# Replacements in a minibinder against ribonuclease VapC

A helical glutamate stood out at this site on ribonuclease VapC from a Thermoleophilaceae bacterium: in the starting model, side chains from two helices of the 64-residue minibinder converged on it. Target arginines flanked it, and a small hydrophobic patch lay nearby.

Target sequence: MGPAGMTGYGGPVLLDMSAWARVLLDRVEAGDRARFEEAVRADEILTCEPFLLEALYSARDGGEYGRLEERLGALPGVAGGPSPLPLALDTQAELARSRSVSHRVKPVDLLLAAIAHEHALGILHYDRDYDTISEHTRLRVRSVWIARRGSLA

Starting binder sequence: MPIAYRLYRLTVALDNSDSDDEEEIESHYDTIREIRALKAAGRTEAARRLLIDLMESVEAFLSR

This is the structural model for those sequences.
């Protein structure tokens, strides 16, 4: 077992749509899928409302919505806590002031990063935006790729 | 064994089912909702008992 976990992600993580979509569509290799499922078994894959809004948006009708709601609802949720909106907005402004990277990170990614920071959680993703936030802002977000970067089409 | 993980695996199994019996599939999802409601109400033992019954029913359903 290596650092950041051959059988885990180094602790609890918020699930991002970029990782979830690849799991849902069976786009990750068997080893990475097994690692994800072990983290589900350990209650280390957490959901939050911005992710749930994005993931449930993809359902095509109420039946699919209800079934997806039950699957995602089986995962532990993060309690609301203070609003992440002020911190997400401050983080966007910090990116703009840096002049070394773009502030044009998806708003949902900023919200997840703010929530992860507030709760001392990692983020499980396949989206370089989380590396950008972690490297160029005051947020201390543990960025965890669901698969080796560049290994997925 | 966490109730949450077993519910997650049941939804995966039901979604992957070849069955076209939509009424029975939705009945299983109704039971999943009931288990989650029991757990949310702090009735963990009742939730576990219903979960065991559901796992047996889904196994039988998928074996047909």

Every structure and outcome here came from prediction, not from experiment.

That glutamate was the target's E70. The binder's first helix ran across target E37, V40, R41, R71 and L75 and reached E70, while its second covered R67, E70 and G73. A script chose the replacements and made each variant from the running best, initially the starting design.

## Y5L+V12I+Y29F

In the binder's first helix, Y5 lay against target V40 and R41, and V12 grazed R71. In its second, Y29 rested on target R67 and E70. With all three replaced, the binder was predicted to underperform the running best by a wide margin. No reliable pose emerged, and the loss could not be assigned to any one replacement.

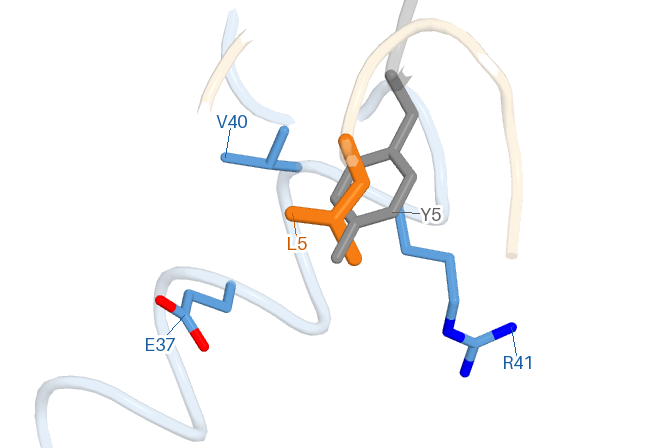
Binder Y5L is shown with the old side chain in gray, the new one in orange, and target E37, V40 and R41 in blue. Throughout, dashed lines are the polar contacts of just the one model drawn; the discussion ignores those that don't recur across predictions.

## Y8V

Binder Y8 reached from the first helix to target V40, R71 and L75. Swapped into the running best, valine severely impaired predicted binding, leaving the binder's placement uncertain. A short, branched side chain probably could not span this patch as the ring had.

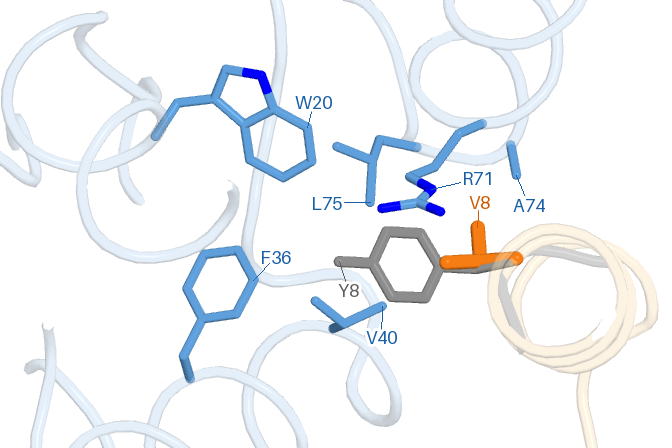
Y8V is overlaid on the earlier pose, among target W20, F36, V40, R71, A74 and L75.

## Y5V

This replacement put valine where binder Y5 had covered target V40 and R41. Judged against the running best, the variant's modelled hold was far looser, with no dependable contacts to inspect. A tyrosine ring can lie along an arginine while covering a neighboring valine, and hydrophobicity alone seemed a poor substitute.

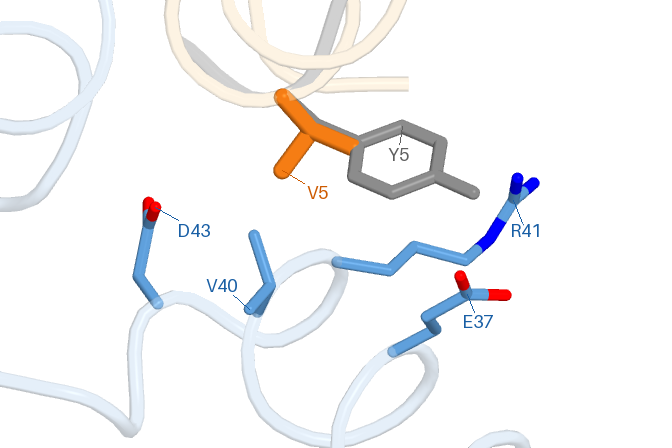
Y5V is superimposed on the earlier pose, beside target E37, V40, R41 and D43.

## Y5D

Here the same binder tyrosine, over target V40 and R41, became aspartate. The prediction was that Y5D disfavored complex formation, though less severely than Y5V. The pose was again uncertain. Attraction to target R41 might have partly offset the lost ring, but no modelled contact supported that idea.

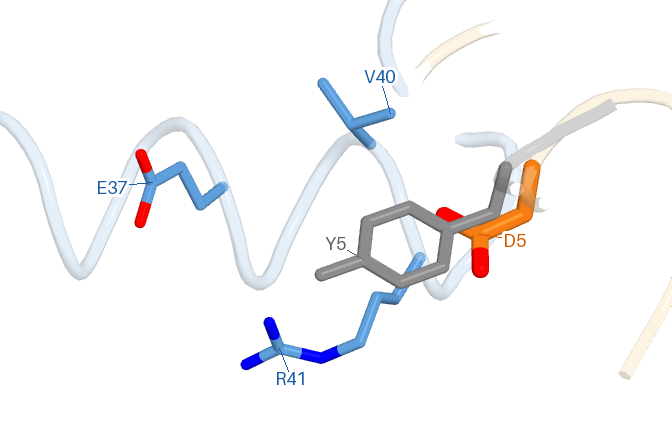
Binder Y5D appears with target E37, V40 and R41.

## Y29H

Binder Y29, in the second helix, leaned on target R67 and E70. The histidine variant was computed to bind much less tightly than the running best, and it had no well-defined placement. The smaller, more polar ring may have covered the aliphatic stems of those charged residues poorly.

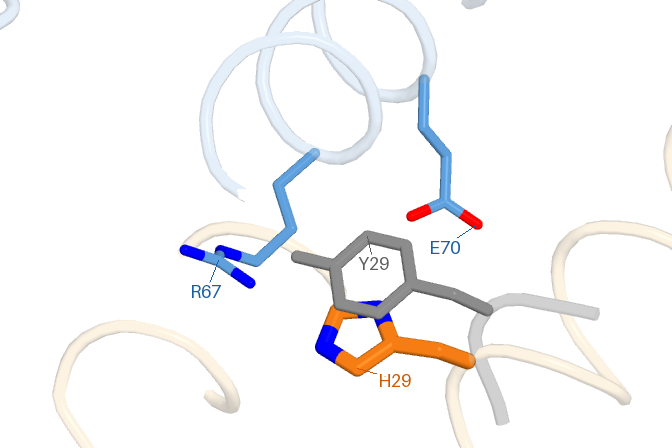
Binder Y29H is drawn beside target R67 and E70.

## T11W

From the first helix, binder T11 fitted against target E70 and R71 and hydrogen-bonded to the arginine. For tryptophan, the predicted binding verdict was strongly unfavorable. No trustworthy geometry remained. The hydroxyl was gone, and an indole was probably too bulky for so close an approach.

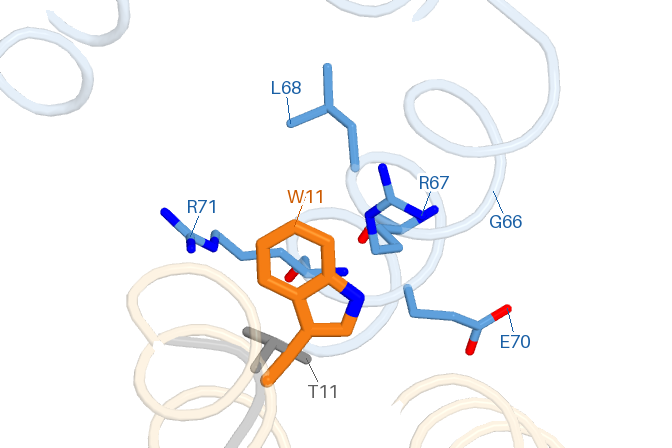
T11W is laid onto the earlier pose, near target G66, R67, L68, E70 and R71.

## R36Y

Binder R36, in the second helix, formed a salt bridge with target E70 and lay over G73. With tyrosine there, the binder was expected to fall short of the running best. Its position on the target was unresolved. A ring might still have covered the glycine, but it could not supply the charge that paired with E70.

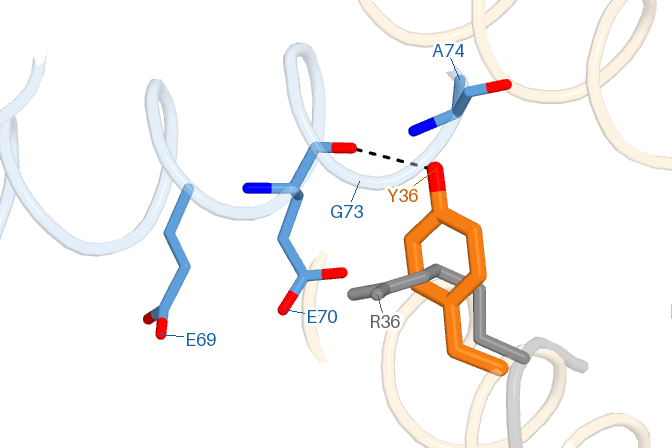
Binder R36Y appears with target E69, E70, G73 and A74.

## V12T+D15E+R36K

Binder V12 brushed target R71, binder D15 formed a salt bridge with it, and binder R36 engaged target E70 and G73. Introduced together, the replacements sharply weakened predicted binding and left no convincing pose. Every charge was preserved, which suggested that side-chain reach or shape mattered, although the individual effects could not be separated.

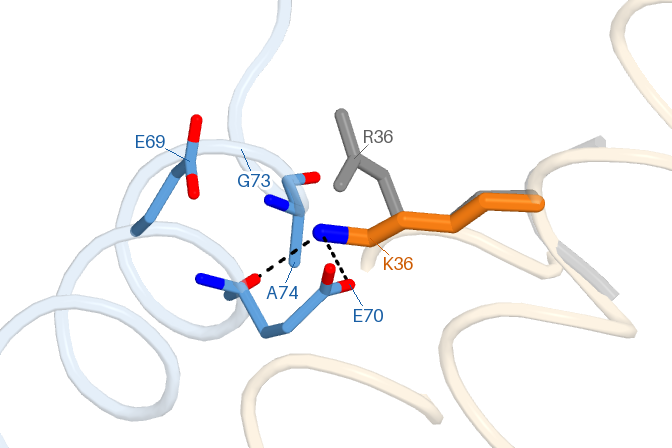
The R36K replacement is shown near target E69, E70, G73 and A74.

## R33N

Binder R33, one turn from R36, lay against target E70 and also paired with its charge. With asparagine, the modelled grip was much weaker than that of the running best. No new contacts could be assigned reliably. Being short and neutral, asparagine presumably replaced neither the packing nor the salt bridge.

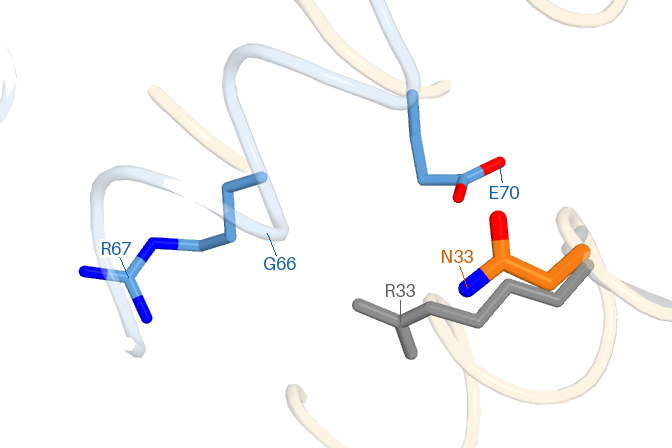
R33N is overlaid on the earlier pose, with target G66, R67 and E70.

## D15N

The carboxylate of binder D15, salt-bridged from the first helix to target R71, became an amide. D15N was predicted to disfavor complex formation strongly, and the binder lacked a settled pose. Because the two side chains are nearly the same size, the lost negative charge was the likeliest cause.

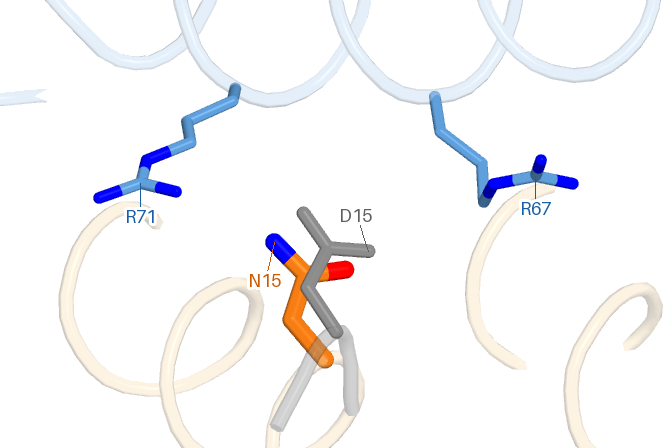
Binder D15N is drawn with target R67 and R71.

## D15L+I32F+R36K

Binder D15 paired with target R71, while binder I32 and R36 both met target E70, the latter also covering G73. The variant's computed complex was far less tight than that of the running best, and its geometry was uncertain. Losing the aspartate's charge could have sufficed, given D15N, but the other replacements may have contributed.

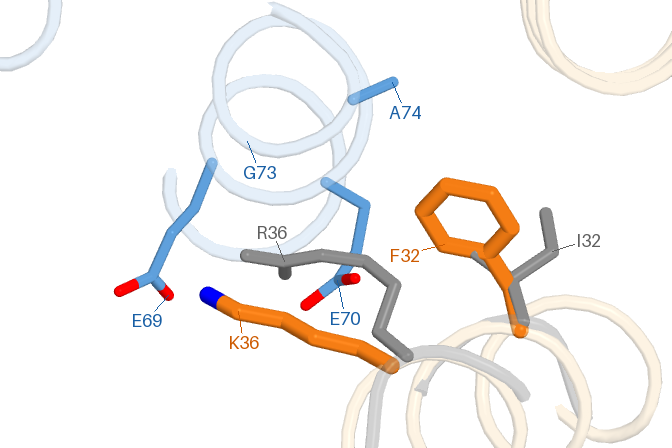
R36K and I32F are laid onto the earlier pose, by target E69, E70, G73 and A74.

## Y8E

Glutamate replaced the binder ring that touched target V40, R71 and L75. The predicted verdict on binding was heavily unfavorable, so the starting design remained the running best. No credible pose was found. Despite the nearby arginine, a carboxylate probably suited the nonpolar valine and leucine poorly, and like Y8V it gave up the ring's broad surface.

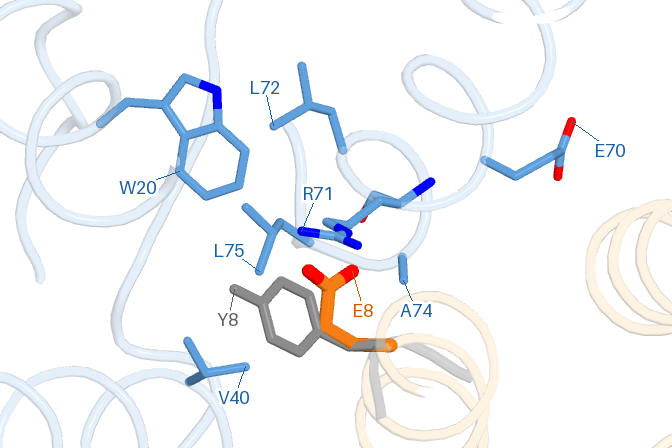
Y8E is superimposed on the earlier pose, among target residues including W20, V40, R71 and L75.

## R6H+R9M+Y29F

In the binder's first helix, R6 had no persistent target contact and R9 formed a salt bridge with target E37. Binder Y29 rested on target R67 and E70. With these replacements included, the binder was predicted to outbind the running best by a wide margin, and all three were carried forward.

Binder H6 still had no regular partner, M9 lay against target E37, and F29 kept the tyrosine's neighbors. Binder P2 also gained contact with target R41. Methionine packing may have been worth more than an exposed salt bridge, and phenylalanine may have spared the cost of desolvating a hydroxyl, but neither was tested alone. Y29F had also been part of Y5L+V12I+Y29F, whose loss now seemed more plausibly due to removing Y5.

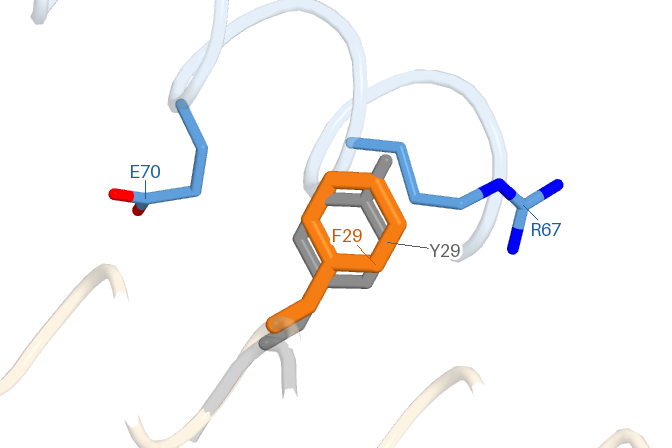
The Y29F replacement appears beside target R67 and E70.

## M9R+F29M+R33A

Binder M9 touched target E37, F29 covered target R67 and E70, and R33 was salt-bridged to that glutamate. Placed in the new running best, these replacements greatly impaired modelled binding, leaving no dependable pose. Removing the R33 charge echoed R33N, though restoring arginine at position 9 and losing the ring at 29 could also have mattered.

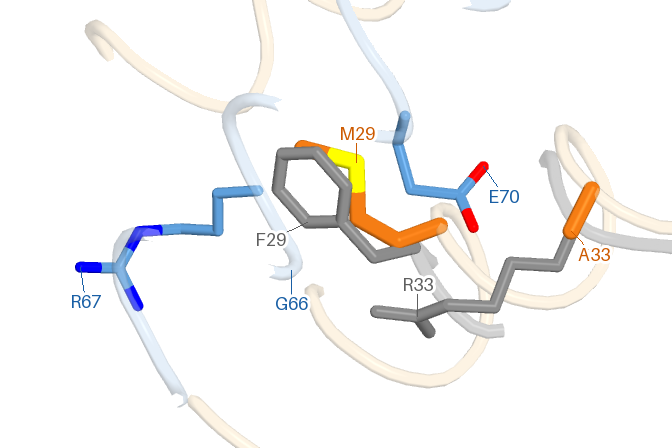
Binder R33A and F29M are shown with target G66, R67 and E70.

## A4G

Binder A4, near the start of the first helix, only skimmed target D43 and A74. Compared with the running best, the glycine variant's predicted hold was firmer, and A4G was carried forward. G4 retained just a glancing contact with target A74, so the contacts did not explain the gain. Glycine usually costs helix stability, but removing the methyl group may have let this end settle more comfortably.

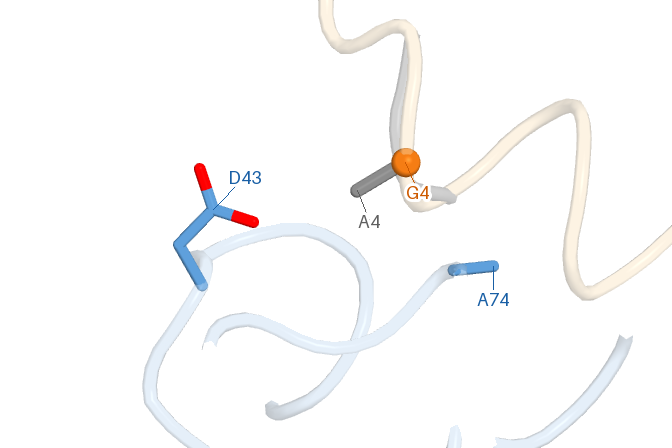
Binder A4G is drawn near target D43 and A74.

## T11E

In the running best, binder T11 still nestled against target R71 and hydrogen-bonded to it. Glutamate was computed to work strongly against complex formation, and no reliable placement resulted. Although an acid could in principle pair with R71, this one may have been too long for the space or repelled by target E70.

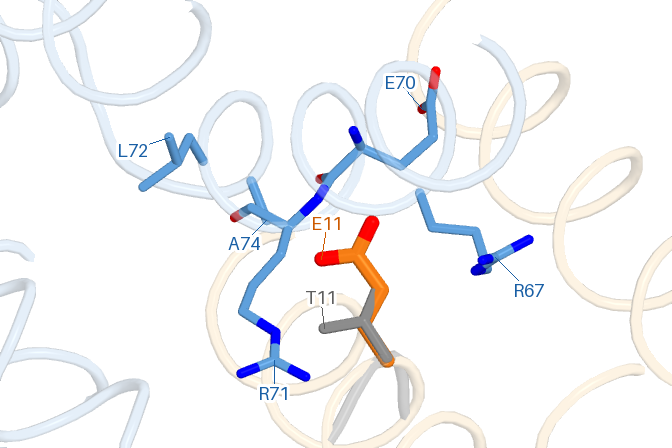
T11E is overlaid on the earlier pose, beside target R67, E70, R71, L72 and A74.

## Y8P+I32N+R36K

Binder Y8 now touched target W20 as well as V40, R71 and L75. Binder I32 abutted target E70, while R36 paired with that glutamate and hydrogen-bonded to the backbone of target G73. The variant was predicted to bind far less tightly than the running best, and its pose was unresolved. Proline removed the ring and probably disturbed the first helix, but its effect could not be separated from the other two.

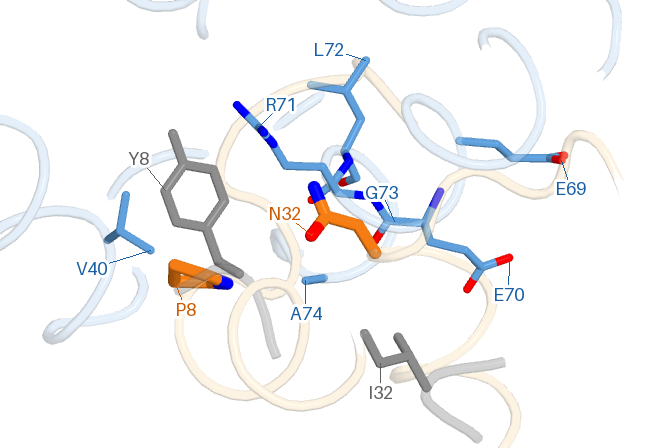
Y8P and I32N are laid onto the earlier pose, with target residues including V40, E70, R71 and L75.

## T11Q

Glutamine replaced binder T11, the hydrogen-bonding partner of target R71. The computed binding verdict was strongly unfavorable, and the running best stood. There was no secure pose to examine. Since neutral glutamine fared badly alongside glutamate and tryptophan, charge alone could not explain the pattern, and a need for threonine's compact shape and hydroxyl seemed more likely.

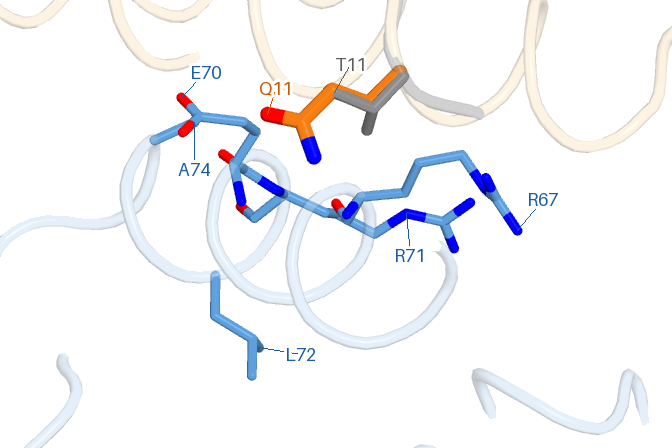
T11Q is superimposed on the earlier pose, near target R67, E70, R71, L72 and A74.

## The final design and what the target wanted

The best design overall was A4G+R6H+R9M+Y29F. It was predicted to bind far better than the starting design, and its interface was modelled with confidence.

Final binder sequence: MPIGYHLYMLTVALDNSDSDDEEEIESHFDTIREIRALKAAGRTEAARRLLIDLMESVEAFLSR

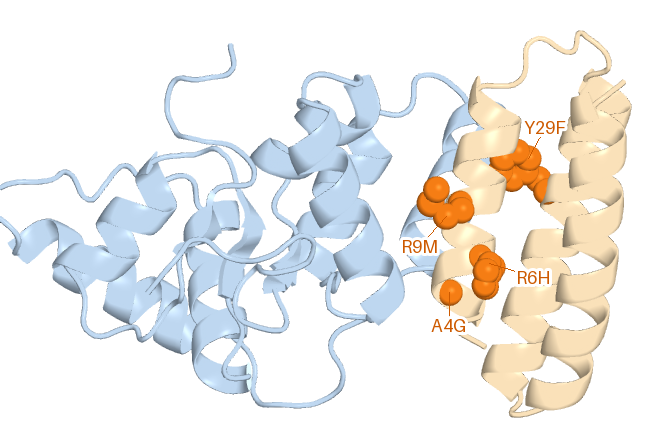
The whole final complex is shown with the target in pale blue, the binder in pale orange, and the side chains that differ from the start as orange spheres.

On the binder's first helix, the predictions favored broad aromatic side chains: Y5 over target V40 and R41, and Y8 among target W20, V40, R71 and L75. They also favored a compact hydrogen-bonding residue, T11, against target R71, and a negative charge at D15, which in the final model bridged target R67 and R71.

On the second helix, they favored surrounding target E70 with the positive charges of binder R33 and R36 and the nonpolar surfaces of F29 and I32, although I32 was never replaced alone. Binder E26 paired with target R67 but went untested. Glycine was preferred to alanine at binder position 4, while H6, M9 and F29 were supported only as a set.

The predictions argued against smaller or acidic replacements for the binder's tyrosines at 5 and 8, larger side chains at 11, histidine at 29, and neutralizing 15, 33 or 36. The salt bridge to target E37 could be given up in an improved design, whereas every variant that altered one to E70 or R71 was predicted to bind more weakly.